A nanobody binding this site on a bacterial protein-tyrosine-phosphatase faced a problem of mixed chemistry. The surface was built mostly of loops, where exposed aromatic rings lay near both acidic and basic side chains. Covering the rings meant also approaching charges, which are costly to strip of water unless a suitable partner replaces it.

Target sequence: MGKDLVGDCRVVDIHCHLLPDMDDGARSWEESLKMARIASESGINTVVATPHWIQGTVWEPNPDVVRKKVSELNELLCKNCIPLSVFPGMEIGISENVVELVSSGRVLTLAEGRYVLVEVPFFSLPVGIEEVVYRLVDRGFFPILAHPERSRDIQKNPKRICDLVDNGALIQITAGSLCGCFGGKAKKCALELIELDAVHIVASDAHSSDKRPPLLSKAMDIVKRIKGIEYTNRLLLNASRCLG

Starting nanobody: QVQLVESGGGPVEAGGSLRLSCAASGRIDDSYFMAWFRQAPGKEREFLSVLFWGGGLTSIADSVKGRFTMSRDPAKITVYLQMNGLKPEDTAVYYCAALSLRKYDSDGDIDDNLDWGQGTQVTVSS

Backbone model:
């Protein structure tokens, strides 16, 4: 059995707002620990912490602050006997200069590797998104477009994502979308993207211990029923590859 | 709370241009998404454009792409919608909307979390 195959698959959540007081996610270390315990007890063994980084807003955290809070969280997890590993990262709001931000180290990649989590706005796809994807790929990065099923433009025409995938983008859908937590349009769109074979990763995009907890299992069960175990294991493998 | 006042609407002939303004006031020390919508009589509100407050990124709806442009003046805390090549089907009430960064990623319909202006009427004659 290969190291990246079924049975010994690492369950990795690449998109989680569990660091305290960074953004609209966890409000305290107590909530961070509750979120981590929920993730661990549901079978997740690794999380990438992805606080927002959005150019021109109050959310432009210093990478060193993110790294420090991840280190502190891992120490607390050890002290509380929670078998979860946390890696640093960011959810980077799309902008014209994302490739420069990543290349200069102003923002973090997932687990400090080559995978870059880029947020797709909910209102619409921004002008120039294709160029951003192209430039990231050209520089040797693997851009992951977060939650396009929640974008009005993708909901209206899911096939628009296929051009981005053809240009090298990876697509992360939110587990809650498959479960109906973001309404019927997002659920329908997530299912359509799966049918188009355009989805590479399912992640929680968790924000809290109560309303938006870090859970993947229900969404992965839905995927398994629709596309089978082999497809589901490919999603798990894709997520684990983001760690390096 | 952000207060939004739209202006610049009115009658215009087909093929003409208008520039709408939206002045924001009140508590604006948080980052906001600023957006334009419109609503024709008997129709649902239609998204037109969004701009991050403080950033330069914009999006524009396909239905008006190439004709409408959103911009801002940070000195006046004002966003603009430049509308060119106006058509009778552009007749609608135009709304400015704002959403704080902290409310952007919420459950349910994003439109339910917007702060809305009063609207300004645009009427395009044939």
């Amino acid at each position: 059995m290969g190291k990246d195959l079924v049975g010994d698959c690492r369950v990795v959540d690449i998109h989680c707002h569990l660091l305290p007081d960074m953004d609209d996610g966890a409000r305290s270390w107590e909530e961070s620990l509750k979120m981590a315990r929920i993730a661990s007890e549901s079978g997740i063994n690794t999380v990438v912490a992805t606080p927002h980084w959005i150019q021109g807003t109050v959310w432009e955290p210093n990478p060193d602050v993110v790294r420090k809070k991840v280190s502190e969280l891992n120490e607390l997890l050890c002290k509380n006997c929670i078998p979860l590993s946390v890696f640093p990262g960011m959810e980077i709001g799309i902008s014209e200069n994302v490739v420069e931000l990543v290349s200069s180290g102003r923002v973090l990649t997932l687990a400090e590797g080559r995978y870059v989590l880029v947020e797709v706005p909910f209102f619409s796809l921004p002008v120039g998104i294709e160029e951003v994807v192209y430039r990231l790929v050209d520089r040797g990065f693997f851009p992951i477009l977060a939650h396009p099923e929640r974008s009005r433009d993708i909901q209206k025409n899911p096939k628009r994502i296929c051009d981005l995938v053809d240009n090298g983008a990876l697509i992360q859908i939110t587990a809650g979308s498959l479960c109906g937590c973001f309404g019927g349009k997002a659920k329908k769109c997530a299912l359509e993207l799966i049918e188009l074979d355009a989805v590479h990763i399912v992640a929680s995009d968790a924000h809290s211990s109560d309303k938006r907890p870090p859970l993947l299992s229900k969404a992965m069960d839905i995927v398994k029923r629709i596309k089978g175990i082999e497809y589901t294991n490919r999603l798990l493998l894709n997520a684990s590859r983001c760690l390096g | 709370q952000v207060q939004l006042v739209e202006s610049g609407g009115g009658p215009v002939e087909a093929g003409g241009s208008l520039r709408l303004s939206c002045a924001a006031s009140g508590r604006i020390d948080d980052s906001y998404f600023m957006a334009w919508f419109r609503q024709a009589p008997g129709k649902e509100r239609e998204f037109l454009s969004v701009l991050f407050w403080g950033g330069g990124l914009t999006s524009i709806a396909d239905s008006v792409k190439g004709r409408f442009t959103m911009s801002r003046d940070p000195a006046k805390i004002t966003v603009y919608l430049q509308m060119n090549g106006l058509k009778p089907e552009d007749t609608a009430v135009y709304y400015c909307a704002a959403l704080s960064l902290r409310k952007y990623d919420s459950d349910g319909d994003i439109d339910d979390n917007l702060d809305w202006g009063q609207g300004t009427q645009v009427t395009v004659s044939s």

All structures and binding outcomes here came from computation, and none was measured. Residues are numbered sequentially along each chain, not by an antibody convention.

At the start, the binder's F33, F47, V50, Y104 and I110 gathered around the target's F123. In CDR3, binder D105 formed salt bridges with target R150 and R212, while binder L101 lay against target T57 and W59. Each trial altered the parent sequence, meaning the best design up to that point.

## Trial 1: positions 102 and 105

Two CDR3 swaps, R to L at position 102 and D to E at position 105, ranked worse than the parent sequence. Leucine, like the arginine before it, only grazed the target's D24 and W59. The longer glutamate kept the salt bridge to target R212 but lost the one to R150. It hydrogen-bonded to target H147 and came near the acidic E91, E119 and D205, and the pose shifted. Reaching further among like charges may have been costly, though the two swaps could not be judged separately.

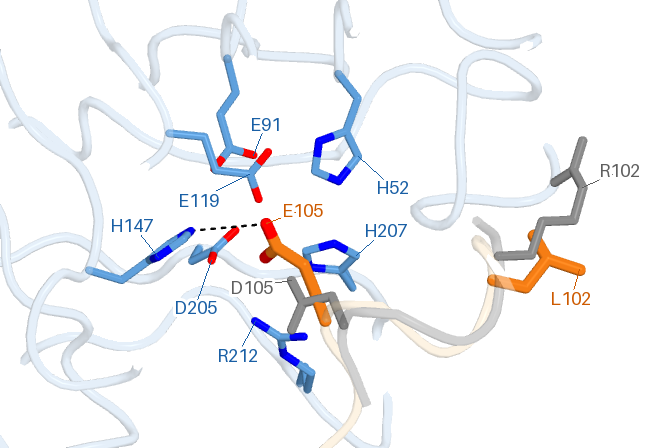
D to E at 105 and R to L at 102, with target residues including E91, E119, H147 and R212; old side chains are gray, new ones orange and target residues blue. Each close-up shows one of several predicted models, with close polar atoms joined by dashes; the description keeps to bonds found in a majority of the models.

## Trial 2: positions 104 and 105

Replacing Y with G at position 104 and D with S at position 105 was predicted to impair binding severely. The binder's Y104 had rested against target F122 and F123 and hydrogen-bonded to the F122 backbone, while its D105 had paired with the target's arginines. The swaps removed both ring and charge from neighboring CDR3 positions. The variant could not be placed reliably, so its contacts remained unknown.

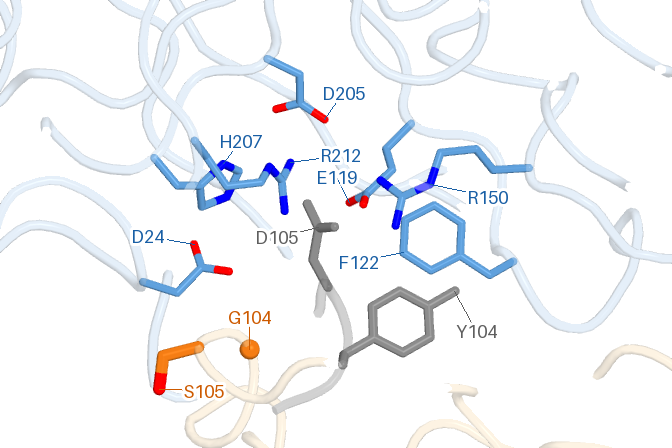
Y to G at 104 and D to S at 105, laid onto the earlier design's pose, near target F122, R150, H207 and R212.

## Trial 3: positions 55 and 107

The variant with G to H at position 55 and D to G at position 107 underperformed in silico. In CDR2, the histidine settled against target Q55 and G56 and hydrogen-bonded to the Q55 backbone, where glycine had made little contact. CDR3 position 107 stayed at the margin of the interface with either residue, and binder L57 lost contact with target I94. These changes did not clearly explain the decline, and the added contacts did not guarantee a better prediction.

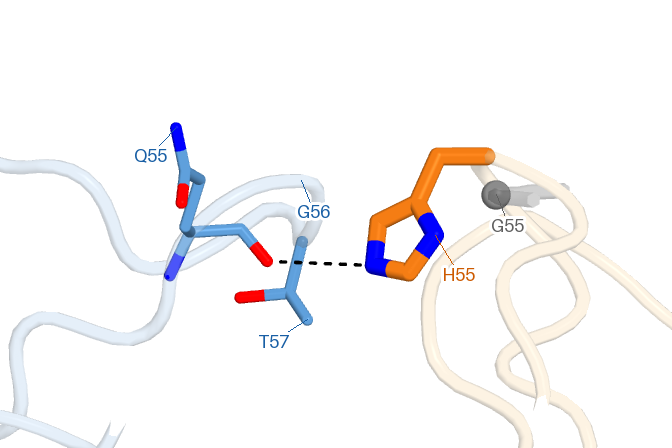
G to H at 55 beside target Q55, G56 and T57, with the old binder laid onto the new pose.

## Trial 4: positions 58 and 105

With T to L at position 58 and D to S at position 105, predicted binding was essentially unchanged, and the parent sequence stayed. The CDR2 threonine had only brushed target P126 and V127, and leucine found no lasting partner. Serine at 105 gave up the salt bridges but hydrogen-bonded to target D24 and H207, keeping the backbone bond to R212. Relief from repulsion by target D24 and D205 may have offset the lost attraction. Since this serine was tolerated here, suspicion for trial 2 fell mainly on the loss of binder Y104.

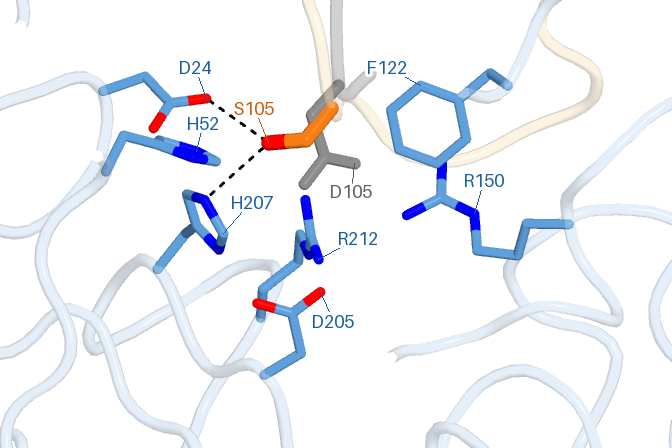
D to S at 105, with target D24, F122, R150, H207 and R212.

## Trial 5: positions 59 and 105

Swapping S to A at position 59 and D to E at position 105 was predicted to destabilize the complex. Alanine lacked the hydroxyl with which the CDR2 serine had bonded to target S124. This time the glutamate kept salt bridges to both target R150 and R212, yet it again approached E91, E119 and D205. Acidic crowding was thus common to both glutamate variants, although the missing hydrogen bond could also have mattered.

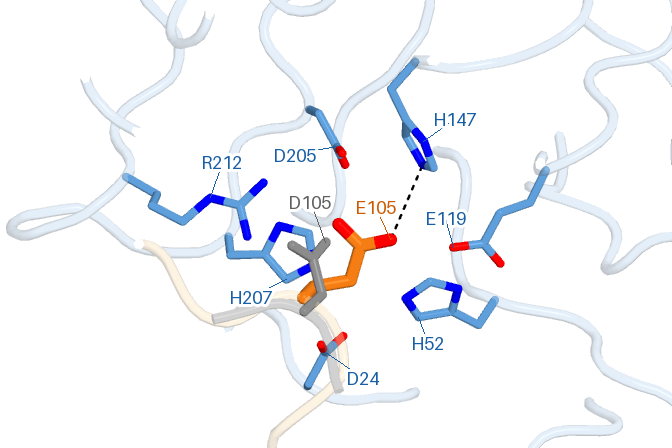
D to E at 105, with target H52, E119, H147, D205 and R212.

## Trial 6: positions 57 and 104

The pair L to I at position 57 and Y to L at position 104 ranked far worse. In the parent sequence, CDR2's L57 had lain against target I94 and P126, and binder Y104 against target F122 and F123. Leucine at 104 remained hydrophobic but offered neither a flat ring nor a hydroxyl for the F122 backbone. No dependable pose emerged, so this explanation was tentative, and isoleucine's different branching may have contributed.

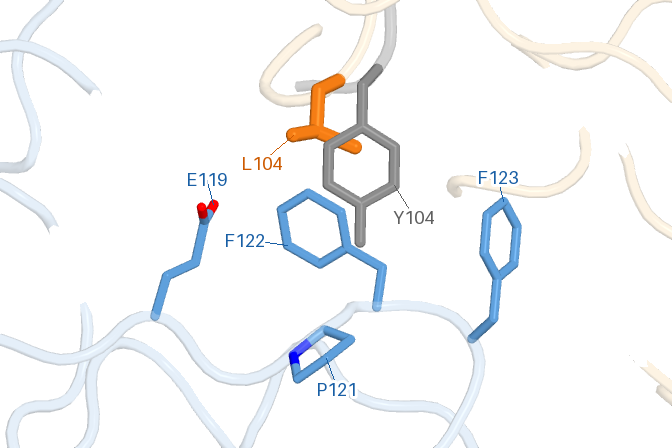
Y to L at 104, with target E119, P121, F122 and F123.

## Trial 7: positions 30 and 102

Introducing D to N at position 30 and R to Y at position 102 was predicted to improve binding, and both swaps entered the parent sequence. The CDR1 aspartate had had no stable contact. Asparagine lay against target T57 and V58 and made a main-chain hydrogen bond with V58, which binder S31 now touched as well.

Where arginine had merely skimmed the surface, the tyrosine at 102 packed against target D24 and W59 and hydrogen-bonded to W59. A ring bearing a polar group plausibly suited this edge between an acid and a tryptophan, which leucine had hardly engaged. Either swap could have supplied the gain.

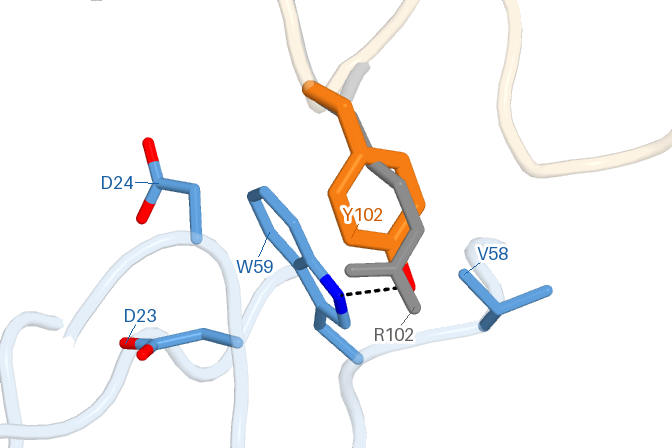
R to Y at 102, with target D23, D24, V58 and W59.

## Trial 8: positions 50 and 111

Predicted binding stayed about level after V to L at position 50 and D to S at position 111, and neither was kept. The CDR2 leucine, though larger, touched target F123 less than valine had. In CDR3, serine replaced the salt bridge to target R152 with a hydrogen bond, suggesting that a neutral polar partner could serve there.

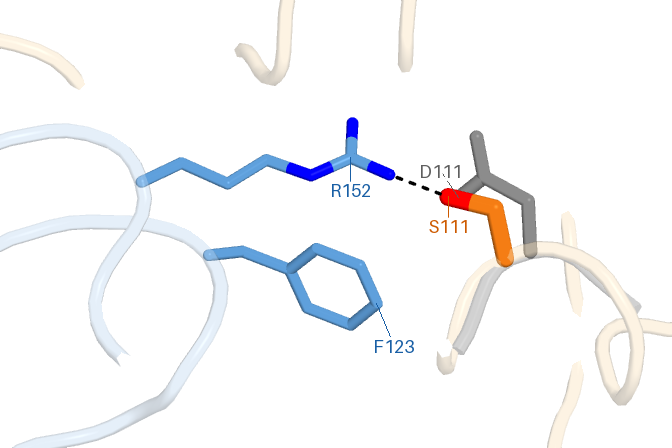
D to S at 111, with target F123 and R152.

## Trial 9: positions 33 and 107

A design carrying F to I at position 33 and D to H at position 107 outperformed the parent sequence in silico and replaced it. By this stage CDR1 position 33 had no persistent target contact, and isoleucine added none. At 107, histidine turned glancing contact into packing against target C181, F182, K211 and R212, with a hydrogen bond to the K211 backbone. Binder L57 meanwhile drew away from target I94, S95 and E96. The histidine was the likelier source of the gain, perhaps by covering nonpolar surface that aspartate had left open.

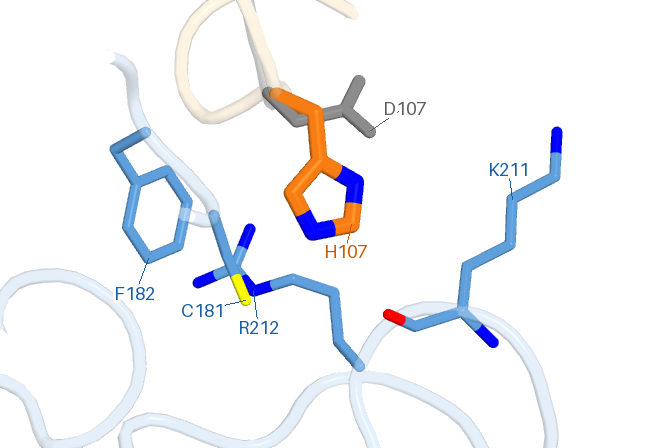
D to H at 107, with target C181, F182, K211 and R212.

## Trial 10: positions 101 and 102

Predicted binding was sharply reduced by L to F at position 101 together with Y to I at position 102. The phenylalanine left leucine's place on target T57 and W59 and met F122 instead. Isoleucine still touched target W59 but lost the hydrogen bond and the contact with D24. The pose shifted, CDR1 released target V58, and binder Y104 lost its bond to the target F122 backbone. The original pair apparently helped hold the neighboring contacts in register.

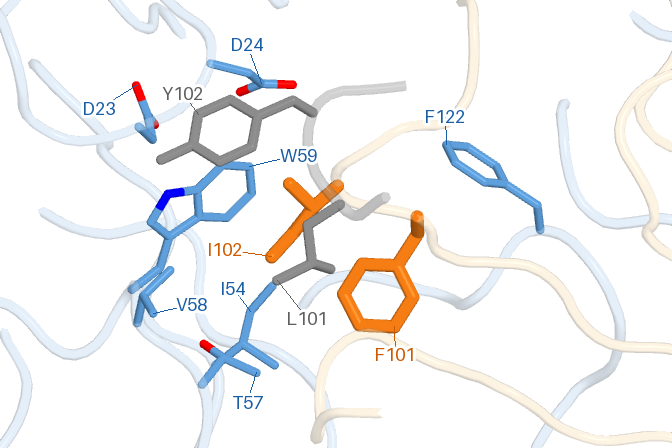
L to F at 101 and Y to I at 102, with target D24, T57, V58, W59 and F122.

## Trial 11: positions 104 and 111

Lengthening two CDR3 side chains, Y to W at position 104 and D to E at position 111, gave a variant that ranked worse. Tryptophan stayed on target F122 but lost F123, and hydrogen-bonded to E119 instead of the F122 backbone. Glutamate preserved the salt bridge to target R152, although binder D109 lost its own. Aromatic character alone seemed insufficient to replace tyrosine.

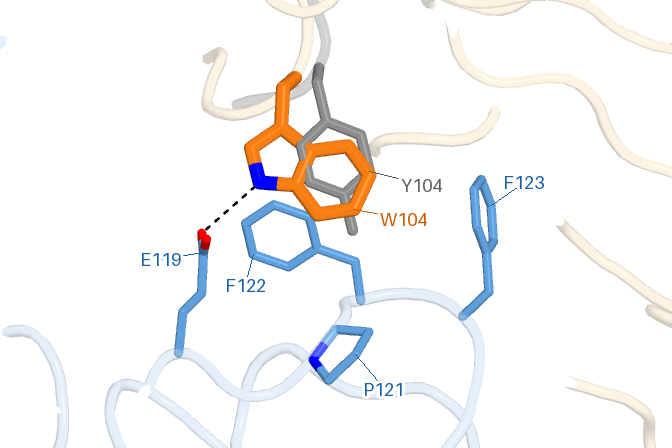
Y to W at 104, with target E119, P121, F122 and F123.

## Trial 12: positions 50 and 104

Combining V to L at position 50 with Y to A at position 104 was predicted to impair binding. Leucine maintained contact with target F123, but alanine scarcely reached F122 and could not make tyrosine's hydrogen bond. The salt bridge from binder D109 to target R152 also disappeared. Because the leucine had been tolerated in trial 8, the missing tyrosine was the more probable cause.

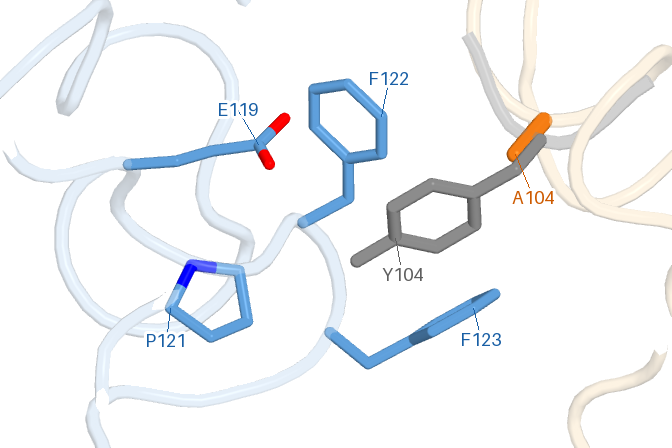
Y to A at 104, with target E119, P121, F122 and F123.

## Trial 13: positions 52 and 107

The swaps F to Y at position 52 and H to M at position 107 ranked better, and both were carried forward. The CDR2 ring lay on target I54 and T57 as before. Methionine retained histidine's packing against target C181, F182, K211 and R212 without the hydrogen bond, while binder V50 lost contact with target F123. A flexible side chain may have fitted the patch more closely, but the contacts did not reveal which swap helped.

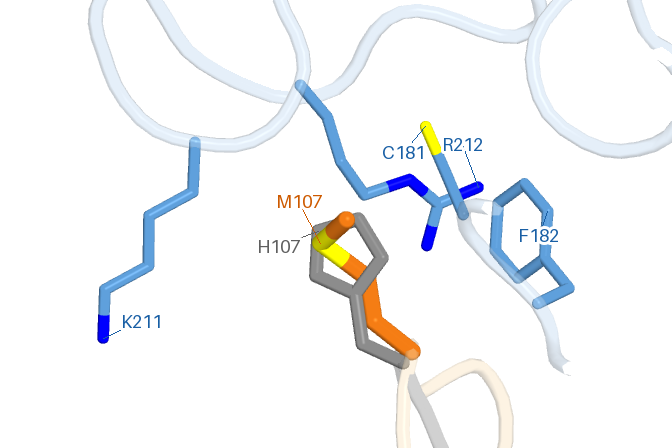
H to M at 107, with target C181, F182, K211 and R212.

## Trial 14: positions 30 and 55

With N to D at position 30 and G to N at position 55, the design underperformed heavily in silico. The restored aspartate lost the main-chain bond to target V58 and only grazed T57. Asparagine at 55 gained contact with target G56, while binder D109 lost its salt bridge to target R152. As in trial 7, the neutral amide at 30 appeared to help CDR1 settle on the target. However, both replacements of binder G55 had accompanied declines, so glycine's backbone freedom may also have mattered.

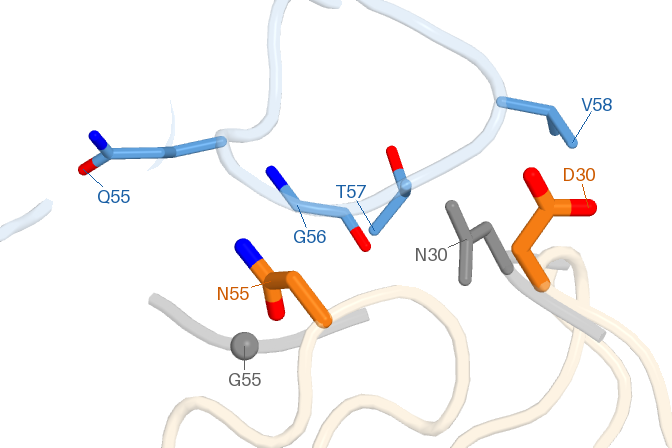
N to D at 30 and G to N at 55, with target Q55, G56, T57 and V58.

## What the target favored

The best design came from trial 13. It differed from the start by N30, I33, Y52, Y102 and M107, ranked far better, and had a confidently predicted interface.

Final nanobody: QVQLVESGGGPVEAGGSLRLSCAASGRIDNSYIMAWFRQAPGKEREFLSVLYWGGGLTSIADSVKGRFTMSRDPAKITVYLQMNGLKPEDTAVYYCAALSLYKYDSMGDIDDNLDWGQGTQVTVSS

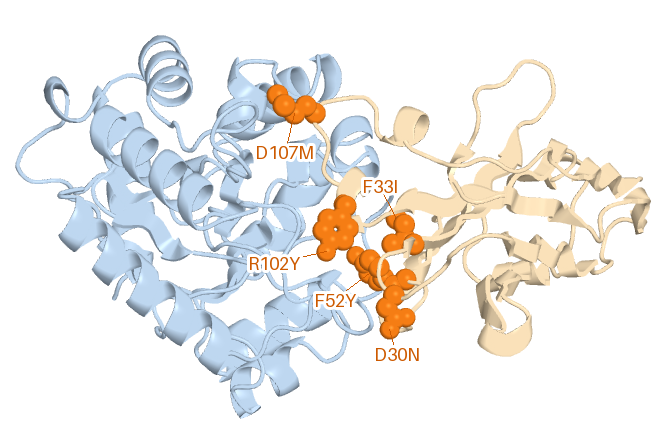
The whole final complex, with the target pale blue, the binder pale orange and side chains that differ from the start as orange spheres.

The predictions favored a hydrophobic core around target F122 and F123, formed by binder F37, F47, I110 and Y104, whose hydroxyl could also reach the target backbone. On the target's T57 to W59 loop, they favored binder N30, L101 and Y102. At binder position 107, they preferred a sizeable side chain such as methionine against target C181 and F182.

Among the polar contacts, a short side chain, aspartate or serine, suited binder position 105 between the target's arginines and acids. Binder D109 and D111 met target R152, with serine tolerated at 111, while binder S59 and D62 paired with target S124 and R160.

Although every swap was tested with a companion, the predictions argued against replacing binder Y104 or G55, lengthening the acid at 105, restoring a charge at 30, or trading the tyrosine at 102 for an aliphatic residue.